Target, aspartate kinase from Calditrichota (possibly a single domain of it): MKIGGLLERNGLTLYQIRSRRDQPGMAATILKFYARRQINIEYLTEAGSPQGDAVLHVCIDDDHFEEVQEFMRENPMAIKDLQIHYERHMSTIGIYGPHFREKPGIGARFCSLLGNAGINIHGISSSISSICCVIKTVHIEDARRAILSYFRLP

Starting design, an 86-residue minibinder: NDDVRSKFRIILIVWDDEDDGKLYVFFQILGFYETPDDTILIDIDGYIRIDKDGNVDIYATVVLFISTPGESVERIEFDFSASFKN

Backbone model:
């Protein structure tokens, strides 16, 4: 299948942010910290749960990891209502093309290519023009090869 | 900078599709906007298509996550499209 491009971003920390209770708005605290420190958001999606609560998946550059950890240690009340999990040394890899919304099963194909290559997907997002996922950086070369076995660059 | 109210990252990919003779510009705008009351996460994703005659079509999806103290995070999604004839 022909696509318009493939982009990779390496050296990321994936944060998975959930409210511990039905206390809305508390996820904003850590996002405000990113803003105050001029930390770029490199990846953002929302994963639903069976209970209806949302989990935000956010990637930032690994260079900011210690700074974020220090913030959380020094401000426990600011994050008391959040469950925050993280995983370092992550990458995003995504494909870009027109009309992805009109191509049913393209997301399943993308996931199948990575799964058949033995690559765990830690997060996935899609739009009308992109499909992007979060994987461990060690798998980036294999992921690129698997994706390009089906998707053809210009 | 303690007073930063927004920060955005922009991705652009240009593709000249020889099969249909059209130029595509894929884009993603990802970031946040902060007001005194709310934090808004913004994900704008789409493309611009330009044909040989200079006609332009724009398609985008806008996703907002609105975080207001004391309320559930609200997710709003809507599509945008525009066409301009040369």
């Amino acid at each position: 299948m022909k696509i318009g491009g493939l982009l990779e971003r390496n050296g990321l920390t994936l944060y998975q942010i959930r409210s511990r209770r039905d206390q809305p708005g508390m996820a904003a605290t850590i996002l405000k910290f990113y803003a105050r420190r001029q930390i770029n958001i490199e990846y953002l999606t929302e994963a639903g749960s069976p209970q209806g609560d949302a989990v935000l998946h956010v990637c930032i550059d690994d260079d900011h990891f210690e700074e974020v950890q220090e913030f959380m240690r020094e401000n426990p009340m600011a994050i008391k209502d959040l469950q925050i999990h993280y995983e370092r040394h992550m990458s995003t890899i995504g494909i870009y093309g027109p009309h992805f919304r009109e191509k049913p099963g393209i997301g399943a194909r993308f996931c199948s290519l990575l799964g058949n290559a033995g690559i765990n997907i830690h997060g996935i997002s899609s739009s009308i023009s992109s499909i992007c996922c979060v994987i461990k950086t060690v798998h980036i070369e294999d992921a690129r090869r698997a994706i390009l076995s089906y998707f053809r660059l210009p | 900078n303690d007073d930063v109210r927004s920060k955005f990252r922009i991705i652009l990919i240009v593709w000249d599709d020889e099969d249909d003779g059209k130029l595509y510009v894929f884009f993603q705008i990802l970031g946040f906007y902060e007001t005194p009351d709310d934090t808004i996460l913004i994900d704008i994703d789409g493309y611009i298509r330009i044909d040989k005659d200079g006609n332009v079509d724009i398609y985008a999806t806008v996703v907002l996550f609105i975080s207001t103290p004391g309320e559930s995070v609200e997710r709003i999604e809507f599509d945008f499209s525009a066409s301009f004839k040369n």

The binder meets the target mainly through its strands. The target offers a helix bearing Leu31, Lys32, Ala35 and Arg36, strands bearing Leu7, Glu42, Leu44 and Tyr96, and loops around Pro98 and Ile128. Every structure here is modelled, and each effect on binding comes from a computed interface score rather than an experiment. Each mutant is made from the incumbent, the best design so far, and its mutations carry forward only if it takes that place.

## Position 73

What comes of changing the binder's valine 73 to glutamate?

The mutant ties with the incumbent. Val73, in a loop, has no steady contact with the target, while glutamate hydrogen-bonds to target Ser19 and the backbone of Gly25. The cost of drawing a charge out of water may cancel what those bonds offer.

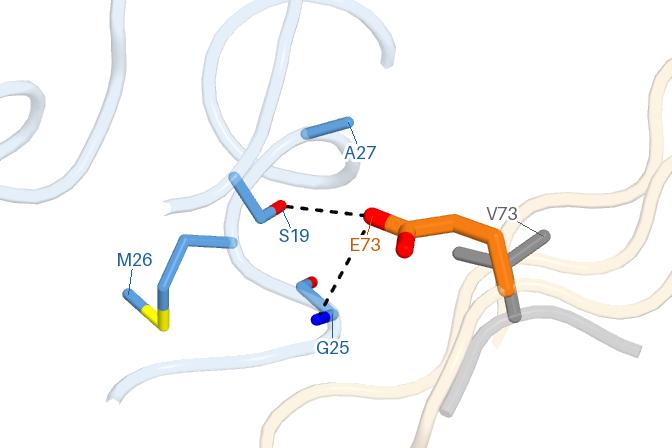
Valine 73 (gray) to glutamate (orange), with target Ser19, Gly25, Met26 and Ala27 in blue. These views use one predicted model apiece and draw its polar contacts as dashes; only those that persist from model to model count as bonds in the text.

## Positions 30 and 34

How does the binder fare with leucine 30 to phenylalanine and glutamate 34 to lysine?

It is inferior by the score. In the incumbent's second strand, Leu30 lies against target Ile41 through Leu44, and Glu34 forms a salt bridge with target Lys32. The mutant cannot be placed reliably, so its contacts are unknown. Repulsion between the lysines is plausible, but neither mutation is tested alone.

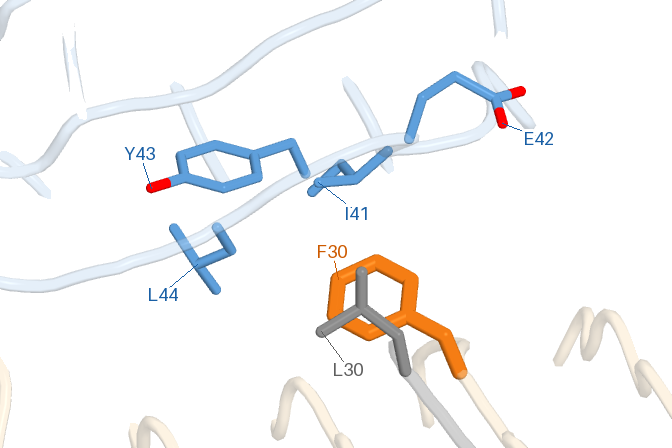
Leucine 30 to phenylalanine, beside target Ile41 through Leu44.

## Position 4

Does valine 4 to asparagine make a difference?

The score is essentially unchanged. Neither side chain at this binder loop position makes lasting contact with the target.

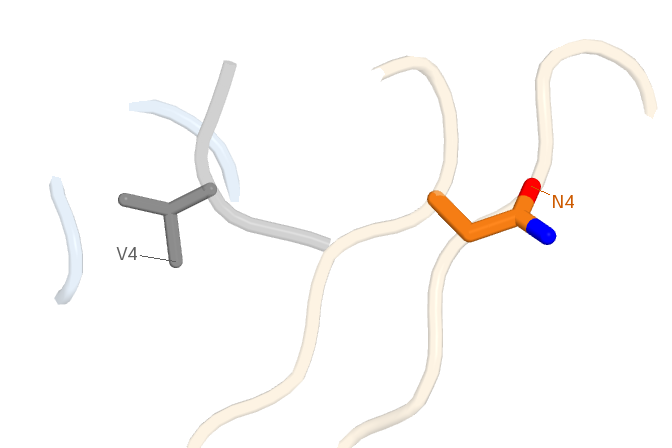
Valine 4 to asparagine, with the old binder overlaid on the new pose and no target residue near enough to draw.

## Positions 7 and 13

What about lysine 7 to asparagine with isoleucine 13 to serine?

The pair comes out level with the incumbent. On the first strand, Asn7 keeps lysine's hydrogen bond to target Asn40 and adds one to the backbone of Gln38. Ser13 gives up isoleucine's contact with target Leu7 but stays against Tyr96 and hydrogen-bonds to it. New polar contacts may offset lost packing.

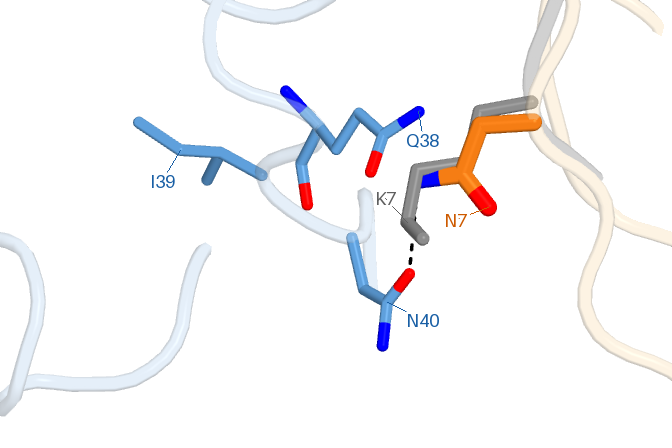
Lysine 7 to asparagine, near target Gln38, Ile39 and Asn40.

## Position 41

What follows from leucine 41 to tyrosine?

This mutant is superior by the score and becomes the incumbent. Leucine, on the third strand, rests against target Leu31 and Leu44. Tyrosine keeps both, reaches target Ile41 and hydrogen-bonds to the backbone at Leu31 and Ala35. The patch seems to suit a ring that covers nonpolar side chains while delivering a hydroxyl to the helix.

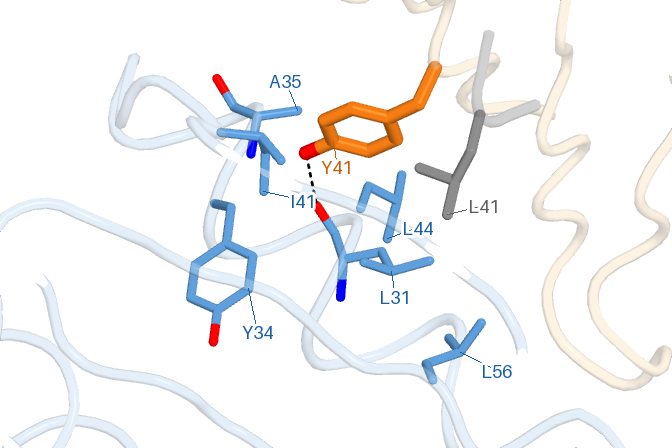
Leucine 41 to tyrosine, among target Leu31, Ala35, Ile41 and Leu44.

## Positions 30 and 72

Where do leucine 30 to methionine and serine 72 to asparagine leave the design?

It scores about as before. Leu30 now touches only target Glu42, and methionine extends that to Ile41 and Tyr43. In a binder loop, Asn72 settles against target Pro24, which serine only grazes. The added contacts bring no evident advantage.

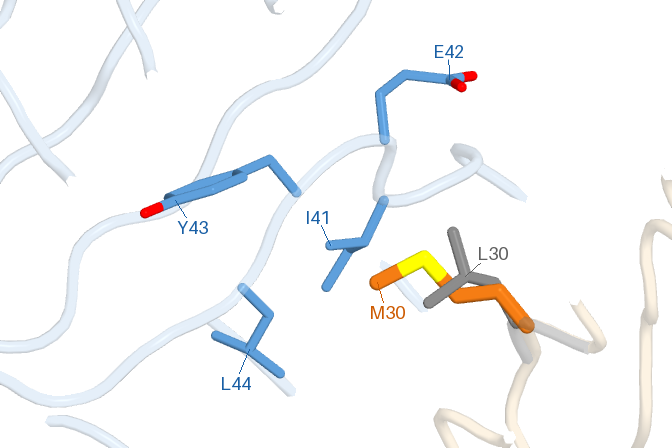
Leucine 30 to methionine, alongside target Ile41 through Leu44.

## Position 15

How does tryptophan 15 to tyrosine compare?

By the score, it is inferior. From the first strand, tryptophan spans target Lys2, Ile3, Gly4, Pro98 and Pro154, whereas tyrosine retains only Gly4 and Pro154. A single ring is probably too small to cover this broad surface.

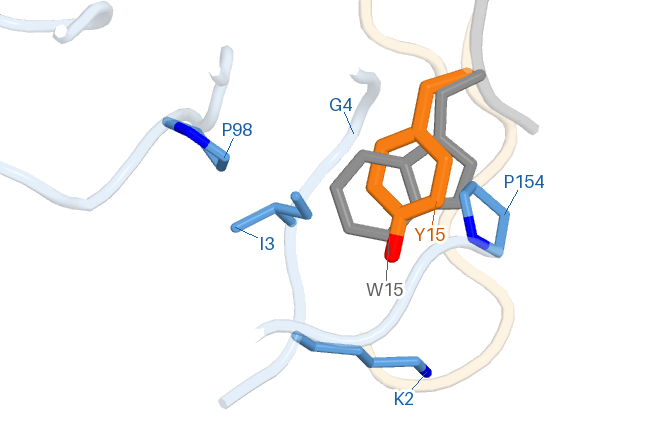
Tryptophan 15 to tyrosine, with target Lys2, Ile3, Gly4, Pro98 and Pro154.

## Position 45

What is the effect of aspartate 45 to alanine?

The score hardly moves. Aspartate, on the third strand, hydrogen-bonds to target Ser127, Ser129 and Ser130, which alanine merely brushes. Those bonds may only just repay the cost of partly burying a carboxylate.

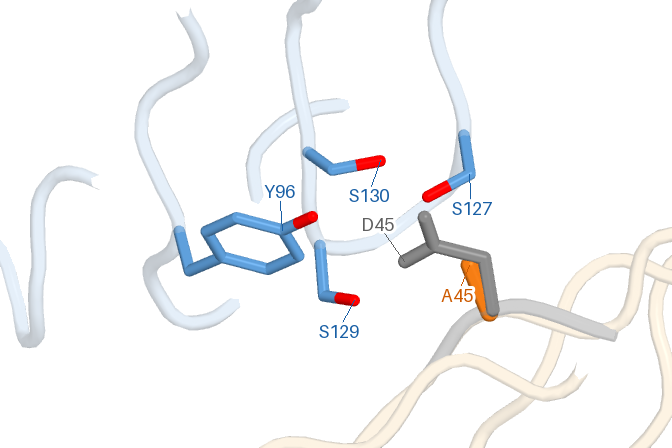
Aspartate 45 to alanine, facing target Tyr96, Ser127, Ser129 and Ser130.

## Positions 26 and 77

What happens with phenylalanine 26 to valine plus glutamate 77 to aspartate?

The result is inferior to the incumbent by the score. On the second strand, valine keeps phenylalanine's contacts with target Tyr96 and Gly97 but loses Gly4 and Pro98. On the fifth, the shorter Asp77 loses glutamate's salt bridge to target Arg101. Either loss of reach could be responsible.

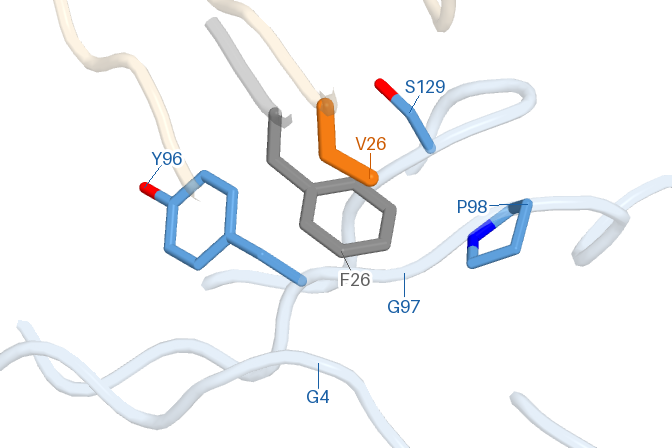
Phenylalanine 26 to valine, near target Gly4, Tyr96, Gly97 and Pro98.

## Position 11

Does isoleucine 11 to tyrosine shift the ranking?

Mutant and incumbent are roughly equal. This first-strand position exchanges contact with target Leu7 for contact with target Arg9, apparently an even trade.

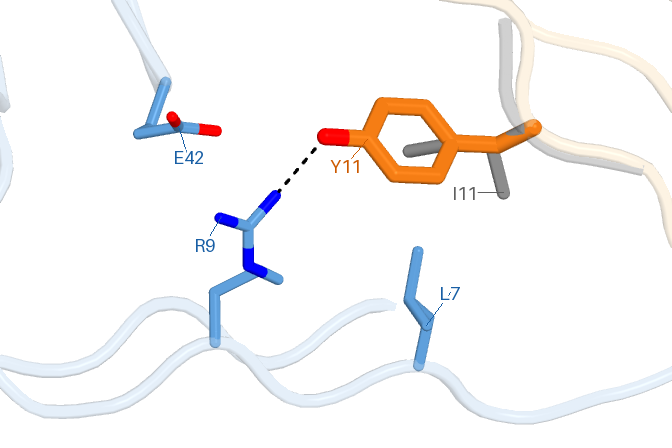
Isoleucine 11 to tyrosine, beside target Leu7, Arg9 and Glu42.

## Positions 45 and 59

How do aspartate 45 to serine and tyrosine 59 to histidine fare together?

The score rates them inferior. Ser45 lacks aspartate's bonds to the target serines. On the fourth strand, Tyr59 leans on target His99 and Ile128, while histidine scarcely reaches Ile128. Since alanine is tolerated at 45, suspicion falls on position 59, though no mutant isolates it.

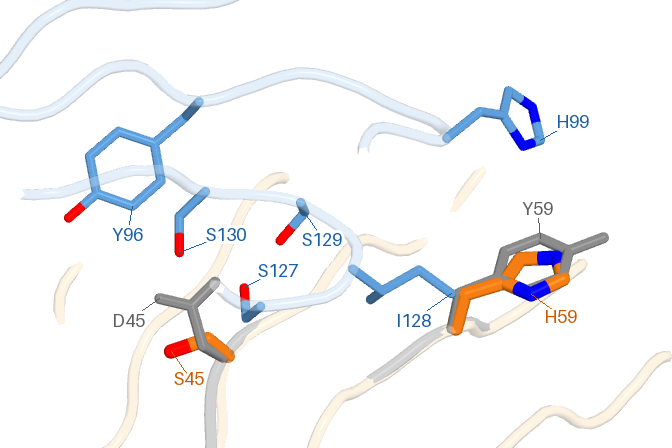
Aspartate 45 to serine and tyrosine 59 to histidine, with target His99 and Ser127 through Ser130.

## Positions 69 and 72

What do proline 69 to tyrosine and serine 72 to methionine do?

They leave the score much as it stands. Both sit in a binder loop, where Pro69 skims target Ala28 and Tyr69 skims target Lys32. Met72, like serine, stays at the fringe of target Pro24 and Gly25, so the extra bulk seems to go unused.

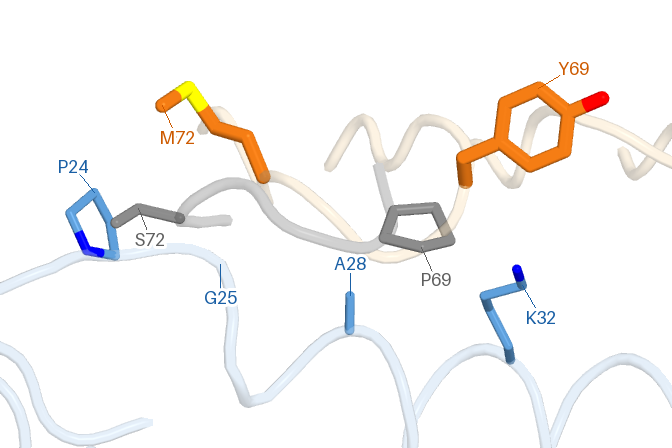
Proline 69 to tyrosine and serine 72 to methionine, near target Pro24, Gly25, Ala28 and Lys32.

## Position 7

And lysine 7 to threonine?

Threonine proves inferior by the score. Lysine hydrogen-bonds to target Asn40 and the backbone of Gln38, while threonine hardly meets either. The earlier Asn7 mutant makes both bonds and holds level, which suggests that polar reach matters more here than charge.

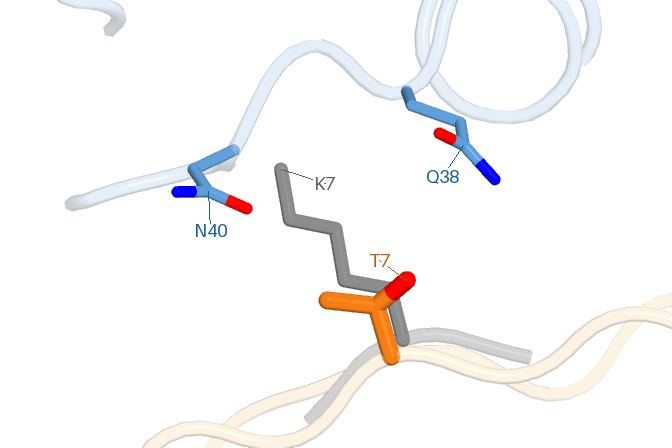
Lysine 7 to threonine, opposite target Gln38 and Asn40.

## Positions 30 and 49

What results from leucine 30 to lysine with arginine 49 to glutamate?

The combination is superior by the score, and both mutations join Tyr41 in the incumbent. Lys30 makes only glancing contact with target Ile41 and Glu42, where leucine rests against Glu42. On the third strand, Glu49 hydrogen-bonds to target His99, which arginine by now only grazes. That bond may help, as may a positive charge near Glu42, although no salt bridge appears and the two effects cannot be separated.

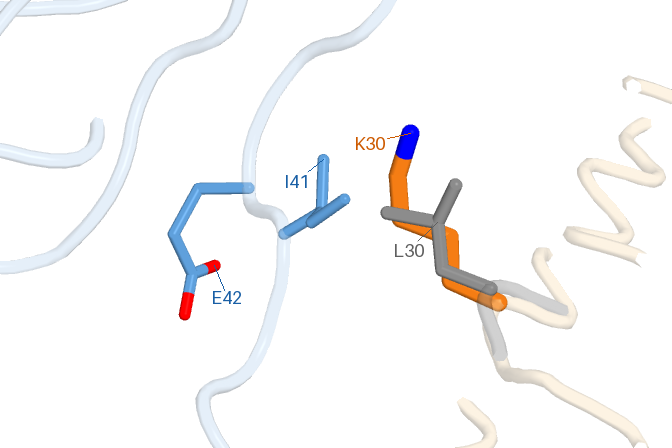
Leucine 30 to lysine, next to target Ile41 and Glu42.

## Positions 34 and 47

How does the design respond to glutamate 34 to serine and tyrosine 47 to leucine?

The score ranks it superior, making it the new incumbent. Glutamate's salt bridges with target Lys32 and Arg36 give way to a hydrogen bond from the Ser34 backbone to Arg36. On the third strand, Leu47 sits against target Gly97 and Pro98, giving up tyrosine's hydrogen bonds to His99 and its contact with Ser129. Elsewhere, binder Phe32 gains contact with target Gln38, and binder Lys7 loses its bond to target Asn40. These mixed changes do not clearly explain the gain or assign it to either mutation.

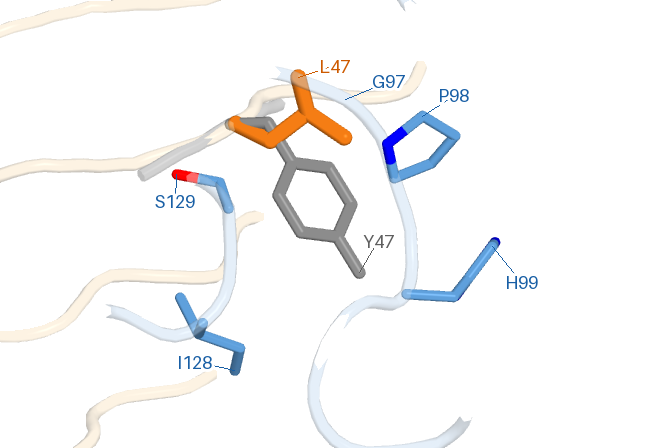
Tyrosine 47 to leucine, with target Gly97, Pro98, His99 and Ser129.

## Position 34

What does serine 34 to aspartate bring?

It draws with the incumbent, so serine stays. Aspartate forms a salt bridge with target Lys32 and touches Ala35, replacing serine's backbone bond to Arg36. The two ways of meeting the helix appear comparable.

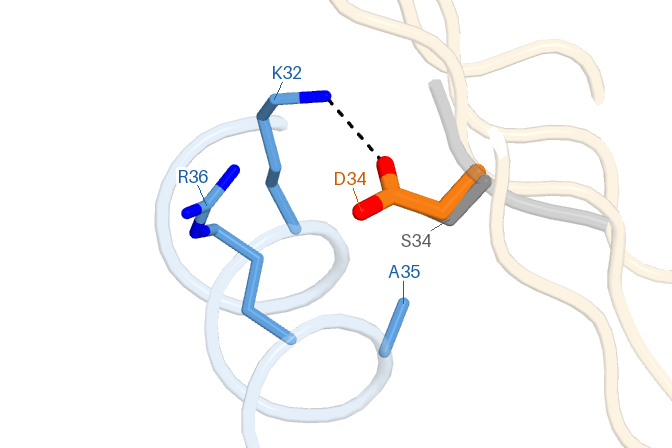
Serine 34 to aspartate, beside target Lys32, Ala35 and Arg36.

## The resulting design

The best design overall carries leucine 30 to lysine, glutamate 34 to serine, leucine 41 to tyrosine, tyrosine 47 to leucine and arginine 49 to glutamate. It is far superior to the start by the score, and its interface is predicted with confidence.

Its sequence: NDDVRSKFRIILIVWDDEDDGKLYVFFQIKGFYSTPDDTIYIDIDGLIEIDKDGNVDIYATVVLFISTPGESVERIEFDFSASFKN

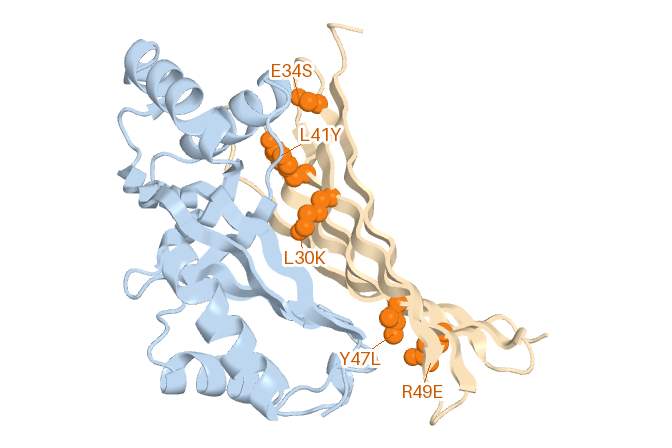
The whole final complex, with the target pale blue, the binder pale orange and side chains that differ from the start as orange spheres.

What does this target want from a binder?

The predictions favor large aromatics on the binder's strands. The clearest cases are Tyr41, which combines packing with hydrogen bonds to the target helix, and Trp15, spread across target Gly4 and Pro154. Paired mutations give less direct support to Phe26 against target Tyr96 and Tyr59 against target Ile128.

Around these, again on paired evidence, they favor Lys30 near target Glu42, Leu47 against target Pro98, Glu49 toward target His99 and Glu77 toward target Arg101. Serine and aspartate serve about equally at binder position 34.

They argue against shrinking Trp15 or placing threonine at 7, and more tentatively against smaller side chains at 26, 59 and 77, or phenylalanine at 30 combined with lysine at 34. The loop mutations tried bring no gain in predicted binding, even when they add contacts.